# A helical minibinder against an MmcQ/YjbR family protein

The site on this MmcQ/YjbR family DNA-binding protein posed a problem of mixed chemistry. Its strands and loops presented aromatic and aliphatic side chains among lysines, glutamates and an arginine, so a binder had to cover the greasy parts while accommodating the charges beside them. All structures and binding effects described here were computed, and none was tested by experiment.

The target sequence: MTFAQLRLLCLSLPEVEERETWGEATFRVREKIFLMGSPEGERVSVKASLDDQAGLIEMDPSTFAISAYTGRYGWVTVTLETVAPDLMHRLVTAAWKRTATKRAVAQYEAAATSSTPGAAPPSAGTSARSRAGAPRLRTPRSSR

The starting 91-residue minibinder: SEERERIRREVSEAVSRYFLGLLIAKEEKGIAITEEEEEAELLGLSREAKNSIREELRRRGISRRTIREALELFAELFAERVREYRRRRRQ

A model of the two together, with the target as the first chain:
């Protein structure tokens, strides 16, 4: 995916602001950074957990790496060219959930329950791309 | 050369990225830190950044001379960024 696509994804989340700091793009909720990177760079760093960081790197070490310095707090560095867009969507959303207030997350999840099945099929990551299985999200045949 | 110019940009970006790491570390602690703790964080941050840059460039087969130049540039830009960070904090 491109940085421009990543920017739109981040800004689609509630209360997210983009702020340039020392030439780096930062995406923040309540002034706390959850994703950062150079708009012209190939890699970005995103907040995760130590467990998720380890799992991502074991799965695809060419795409995921321990973030320099912030890796001790569970941050993971992602190569945008090779990351699967659906996986990046989940990582960005999870990073936002770890950083946003409980109220903002509850509002996001409430809105997702009432209208989201038509917007994205977020649960396709573990199952085959087949439509034969029972719908995990009651997913409509929305948008491609 | 084009390679040396790319490395210079990478060093500049690393300085910025590591300073953003300082902001994140302060946020993760959730409270103000002492000047002594901040100084320790800055020293640790500088050391980790230099090691990361050295190992990355070594892995790419960059010459020892060019690596030394990259680390000297890092030290210069990092010191400049420390001074700017401290000025902003007073304001």
């Amino acid at each position: 995916m491109t940085f421009a696509q990543l920017r739109l994804l981040c800004l689609s989340l509630p209360e997210v602001e983009e702020r340039e700091t020392w030439g780096e793009a930062t995406f923040r909720v309540r002034e706390k950074i959850f994703l950062m990177g150079s708009p012209e760079g190939e890699r970005v760093s995103v907040k995760a957990s130590l467990d998720d960081q380890a799992g991502l790197i074991e799965m695809d070490p060419s795409t995921f790496a321990i973030s320099a310095y912030t890796g001790r707090y569970g941050w993971v560095t992602v190569t945008l060219e090779t990351v699967a867009p659906d996986l990046m969507h989940r990582l960005v959303t999870a990073a936002w959930k770890r950083t946003a207030t409980k109220r903002a997350v509850a509002q996001y999840e409430a809105a997702a329950t009432s209208s989201t099945p038509g917007a994205a099929p977020p649960s396709a990551g573990t199952s085959a791309r087949s439509r034969a299985g029972a719908p995990r999200l009651r997913t409509p045949r929305s948008s491609r | 050369s084009e390679e040396r110019e790319r490395i210079r940009r990478e060093v500049s970006e690393a300085v910025s990225r590591y300073f953003l790491g300082l902001l994140i570390a302060k946020e993760e602690k959730g409270i103000a830190i002492t000047e002594e703790e901040e100084e320790a964080e800055l020293l640790g941050l500088s050391r980790e950044a230099k090691n990361s840059i050295r190992e990355e460039l070594r892995r790419r087969g960059i010459s020892r001379r060019t690596i030394r130049e990259a680390l000297e540039l890092f030290a210069e830009l990092f010191a400049e960024r420390v001074r700017e960070y401290r000025r902003r904090r007073r304001q």

The binder's first helix lay across the site, from target Trp22 past Met36 to Lys32 and Lys47. Its second helix met the target loop bearing Tyr69, and its third reached Trp22. Each variant was made from the best design so far, called the template, and compared with it.

## The middle of the first helix

The first variant combined Arg17→Leu and Leu20→Trp. Binder Arg17 had only grazed target Glu24 and Met36, whereas Leu20 sat against Thr21, Trp22, Glu24, Thr26 and Met36. The variant was predicted to be a far worse binder than the template, which stayed in place. The model gave no reliable placement for it on the target. An indole may have been too bulky for the leucine's seat, but the two changes could not be separated.

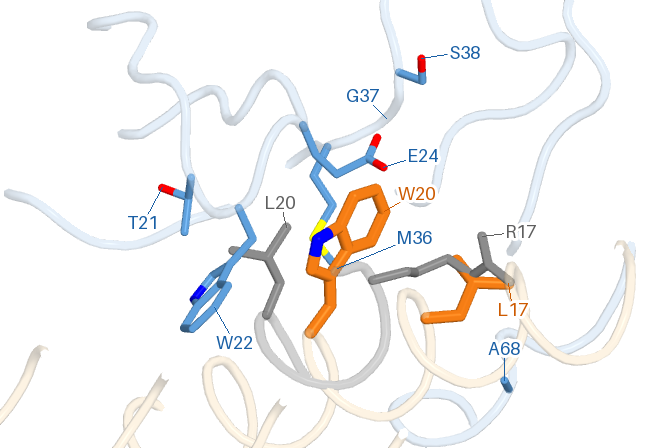
Arg17→Leu and Leu20→Trp near target Thr21, Trp22, Glu24 and Met36, with old side chains in gray, new ones in orange and target residues in blue. The close-ups each come from a single predicted structure, whose polar contacts are dashed; some don't hold up in repeat predictions, and the text doesn't count them.

Leu20→Met changed that same well-surrounded leucine on its own. With it, the binder likely ranked alongside the template, and leucine was retained. Methionine kept target Thr21, Glu24 and Met36 but let go of Trp22 and Thr26. Binder Leu23 also lost Trp22, while Arg88 gained it. A flexible hydrophobic chain of similar volume was apparently an adequate substitute.

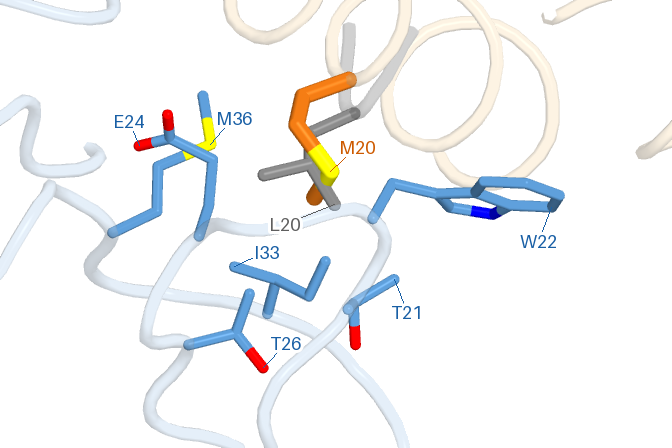
Leu20→Met among target Thr21, Trp22, Glu24, Thr26, Ile33 and Met36.

## Along the length of the first helix

Glu27→Gln altered a binder residue that rested against target Lys32 and hydrogen-bonded to the backbone of Ile33. The prediction was for tighter binding, and this variant became the template. Glutamine preserved both interactions and added packing against Ile33. Even with a lysine nearby, the negative charge was apparently dispensable. A neutral amide costs less to desolvate, which may have let it settle closer to the isoleucine.

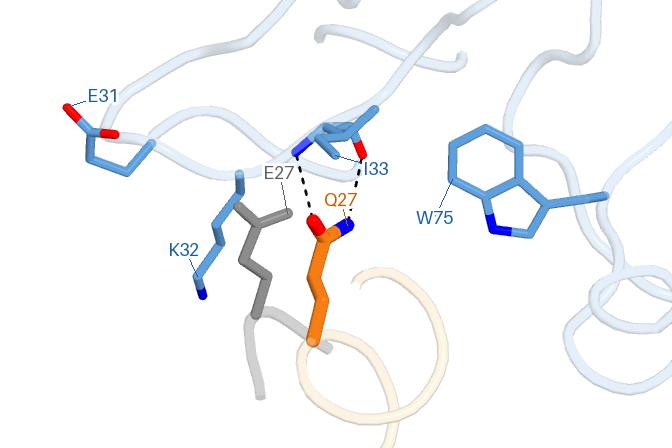
Glu27→Gln beside target Glu31, Lys32, Ile33 and Trp75.

Glu13→Asp shortened a binder side chain that had no persistent contact with the target. This variant was modelled to be as good a binder as the template and was not adopted. Aspartate found no lasting partner either, as one might expect after shortening an acid that was already outside the interface.

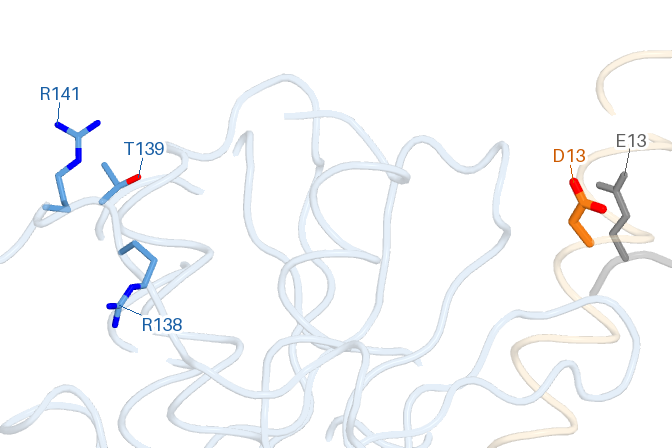
Glu13→Asp with target Arg138, Thr139 and Arg141.

Gly21→Asp added a side chain where the binder had only brushed target Tyr69 and Thr70. With it, the binder likely fell below the template, so glycine stayed. Aspartate did press against both residues, but binder Glu48 lost its packing with Tyr69. A carboxylate wedged against this loop probably gave up water without adequate compensation and disturbed the neighboring fit.

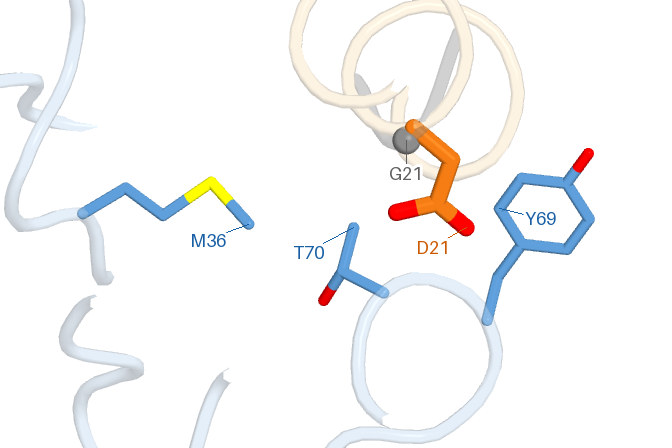
Gly21→Asp facing target Met36, Tyr69 and Thr70.

Arg17→Phe and Phe19→Arg came together. Binder Arg17 had lightly touched target Glu24, and Phe19 had lain against Trp22. Binding was predicted to be looser, and neither change was kept. The binder shifted on the target: Phe17 met Arg43, while Arg19 lay against Trp22 and hydrogen-bonded to its backbone. Binder Ser16 traded its own bond to that backbone for one to Glu24. The new arrangement seemed a poorer fit, though neither change alone could be blamed.

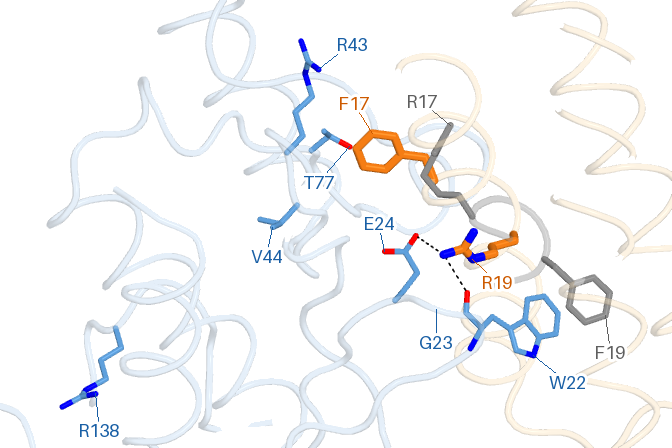
Arg17→Phe and Phe19→Arg with target residues including Trp22, Glu24 and Arg43.

Glu28→Pro replaced a binder residue that formed a salt bridge with target Lys47, leaned on Tyr73 and hydrogen-bonded to Trp75. The variant was computed to be a worse binder than the template and was set aside. Proline held no steady contact, and binder Glu41 lost its hydrogen bond to Tyr69. Removing a well-paired carboxylate was a likely cost, and proline, lacking a backbone NH, may also have strained the helix.

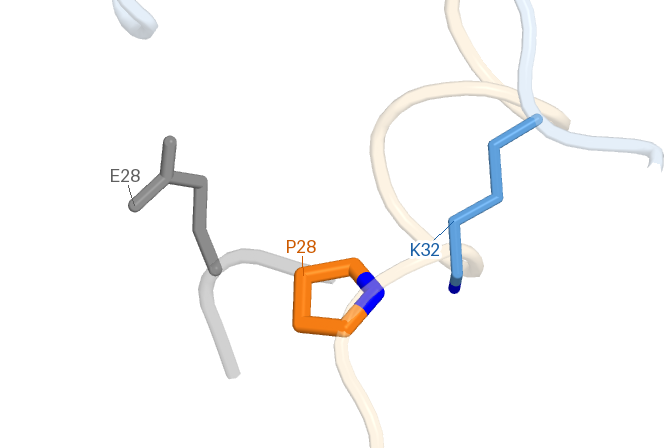
Glu28→Pro near target Lys32, with the old binder laid onto the new pose.

Phe19→Ile exchanged the binder's ring against target Trp22 for a branched aliphatic group. The binder was expected to rank level with the template, which kept its phenylalanine. Isoleucine still lay against Trp22, suggesting that this contact did not require an aromatic partner.

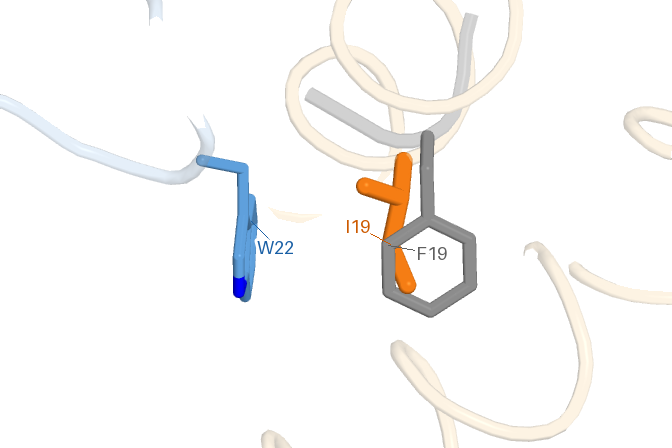
Phe19→Ile against target Trp22.

## Around the target's Tyr69 loop

Gly44→Ala added a methyl group in the binder's second helix, where glycine had skimmed target Tyr69. Predicted binding was probably indistinguishable from the template's, and the change was dropped. Alanine made no sustained contact with the target, and its greater helix propensity brought no evident benefit.

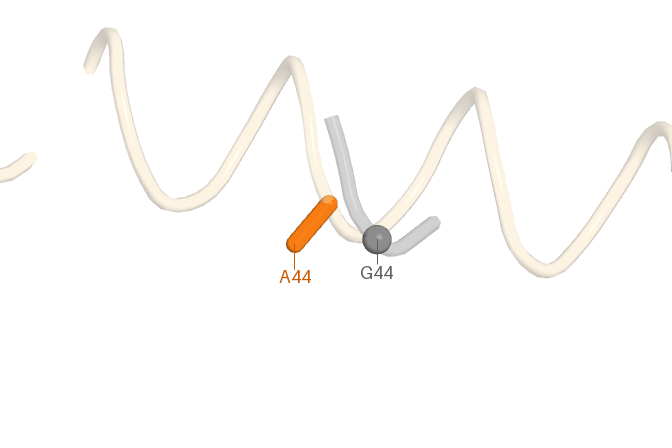
Gly44→Ala, with no target residue close enough to be drawn.

Tyr18→Ala removed a large binder ring that had rested on target Ala68 and Tyr69. The variant was predicted to be a better binder and became the template. Alanine still touched Tyr69, and binder Arg17 and Ala49 now reached it too. Meanwhile, binder Leu20 lost target Thr26, and Glu41 lost its hydrogen bond to Tyr69. The ring may have been crowding the loop, so that its removal let the target's tyrosine nestle between the first two helices.

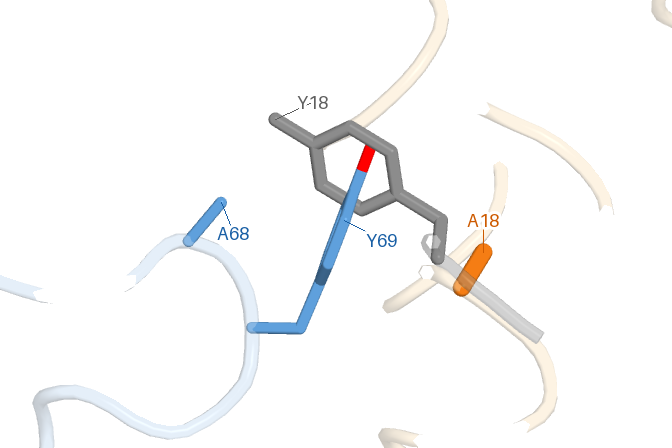
Tyr18→Ala beside target Ala68 and Tyr69.

## The margins of the site

Gln27→Glu was paired with Glu41→Gln. Binder Gln27 had touched target Lys32 and Ile33 and bonded to the latter's backbone, while Glu41 by now formed a salt bridge with Arg72. With both changes, the binder likely ranked below the template, and both were discarded. Glu27 kept Lys32 and the backbone bond but lost its packing with Ile33, and Gln41 had no stable partner. Binder Ile24 also lost Ile33, and Glu48 lost a hydrogen bond to the Tyr69 backbone. The result agreed with the earlier preference for glutamine at 27, but left the worth of the salt bridge unresolved.

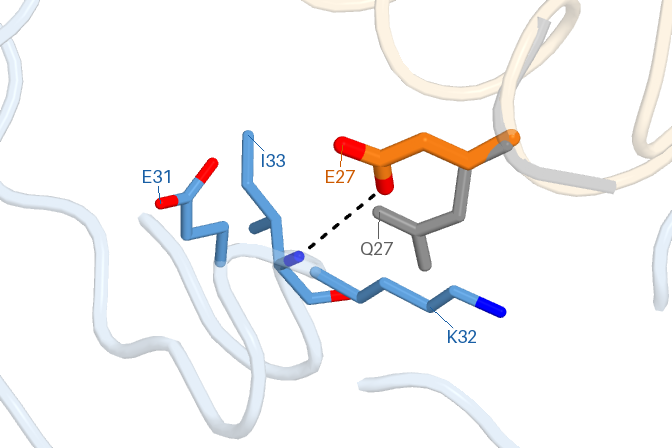
Gln27→Glu beside target Glu31, Lys32 and Ile33.

Glu13→Arg and Ala25→Ile were introduced together. Binder Glu13 had no lasting target contact, and Ala25 lay against target Tyr73. The pair was predicted to tighten binding, and both changes entered the template. Isoleucine remained against Tyr73, while Arg13 just reached target Glu24. Binder Arg17 moved from Tyr69 to Glu24, and Leu20 regained Thr26. A larger hydrophobic surface at the tyrosine and a favorable charge near the glutamate were both plausible contributors, but neither was tested alone.

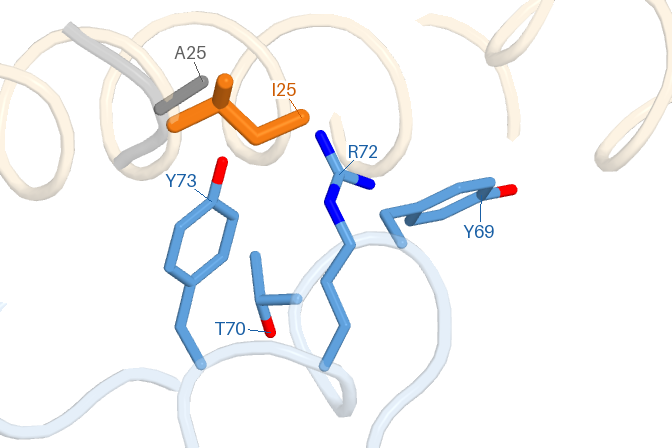
Ala25→Ile near target Tyr69, Thr70, Arg72 and Tyr73.

Gln27→Arg put a long cation in place of the binder amide that met target Lys32 and Ile33 and bonded to the Ile33 backbone. The variant was modelled as a far worse binder than the template, so glutamine remained. Arginine touched only Glu31, abandoning the backbone hydrogen bond, and binder Glu28 lost Tyr73. Both glutamate and glutamine had made that bond. Arginine was probably too long to do so and may have been repelled by Lys32.

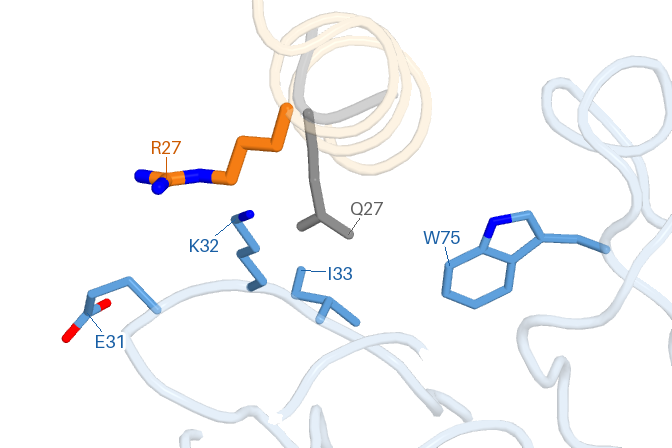
Gln27→Arg with target Glu31, Lys32, Ile33 and Trp75.

Ala14→Val enlarged a binder residue in only glancing contact with target Tyr69. The binder likely stood level with the template, and alanine was kept. Valine's contact was just as marginal, so the added bulk seemed to find little to cover.

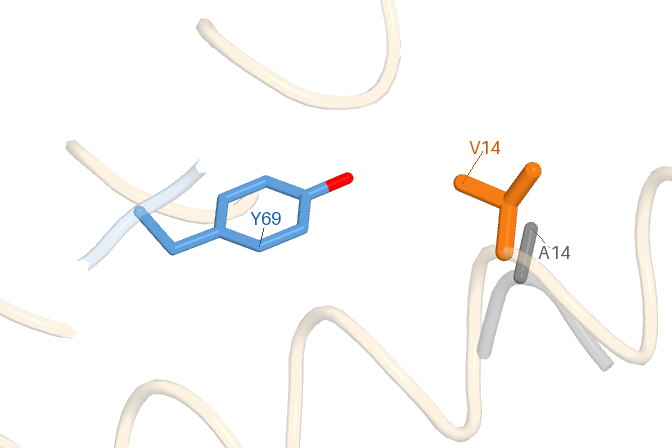
Ala14→Val near target Tyr69.

## Around the target's Trp22

Leu20→Arg placed a charge in the binder position enclosed by target Thr21, Trp22, Glu24, Thr26 and Met36. Binding was predicted to be far looser, and the template was unchanged. Arginine formed a salt bridge with Glu24, hydrogen-bonded to the Trp22 backbone and touched Met36, but lost the packing with Thr21, Trp22 and Thr26. Binder Arg17 also lost its own packing and salt bridge with Glu24. The new ion pair thus displaced an existing one, probably at the price of burying charge where leucine and methionine had both fitted.

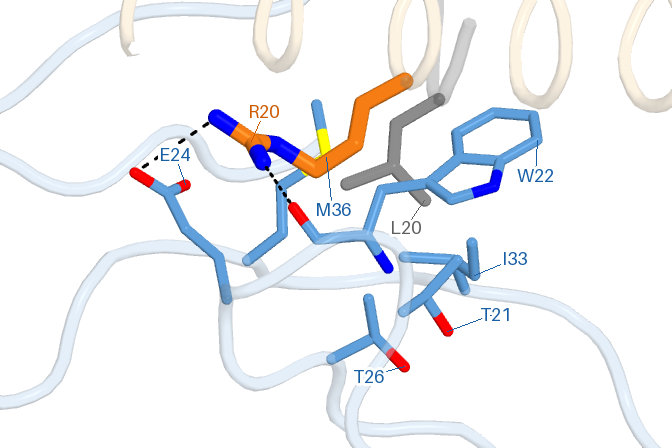
Leu20→Arg among target Thr21, Trp22, Glu24, Thr26, Ile33 and Met36.

Phe19→Met gave the binder a flexible thioether in place of the ring against target Trp22. This variant was computed to be a better binder and became the template. Methionine also lay against Trp22, so the contacts alone did not explain the gain. Its unbranched chain may have followed the indole surface more closely than phenylalanine or isoleucine could.

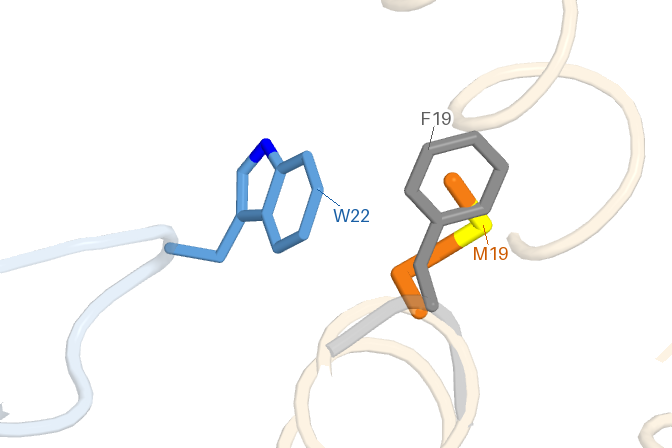
Phe19→Met against target Trp22.

Arg81→Lys changed a residue of the binder's third helix that also rested on target Trp22. With it, the binder likely ranked alongside the template, and arginine was retained. Lysine kept the contact, suggesting that either long, positively charged side chain could serve beside the indole.

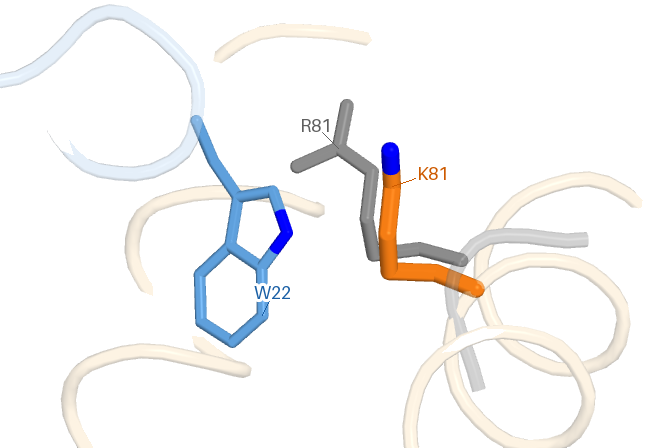
Arg81→Lys beside target Trp22.

## What the target asked of a binder

The best design overall carried Glu13→Arg, Tyr18→Ala, Phe19→Met, Ala25→Ile and Glu27→Gln. It was predicted to bind far better than the starting design, with a confidently modelled interface.

Its sequence: SEERERIRREVSRAVSRAMLGLLIIKQEKGIAITEEEEEAELLGLSREAKNSIREELRRRGISRRTIREALELFAELFAERVREYRRRRRQ

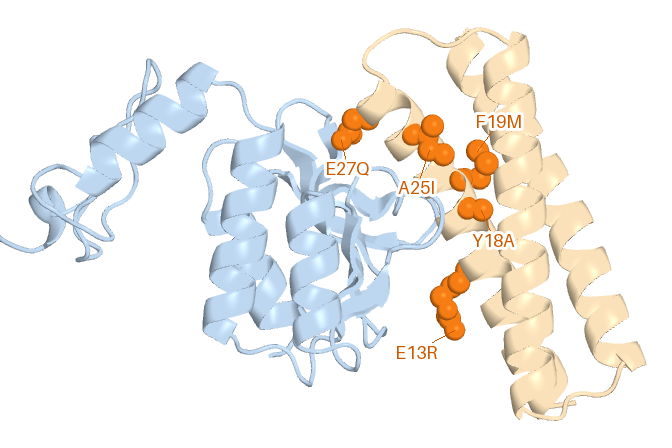
The whole final complex, with the target in pale blue, the binder in pale orange and the side chains that differ from the start as orange spheres.

The predictions favored a hydrophobic center on the first helix, with leucine or methionine at binder position 20 and, at 19, methionine against target Trp22. Binder Ile24, never varied, covered target Ile33, Met36, Thr70 and Trp75, while Ser16, Leu23, Arg81 and Tyr85 helped surround Trp22. Facing the Tyr69 loop, small residues were preferred: alanine over tyrosine at 18 and glycine over aspartate at 21, with binder Leu45, Glu48 and Ala49 meeting the tyrosine from the second helix.

At the polar edges, the predictions favored binder Gln27 bonded to the target's Ile33 backbone and Glu28 paired with Lys47. Binder Arg17 and Glu41 formed salt bridges with target Glu24 and Arg72, though their separate value was not established, and Arg13 and Ile25 were supported only as a pair. The models argued most strongly against arginine at 20 or 27, and also against aspartate at 21, proline at 28 and, with less certain attribution, tryptophan at 20.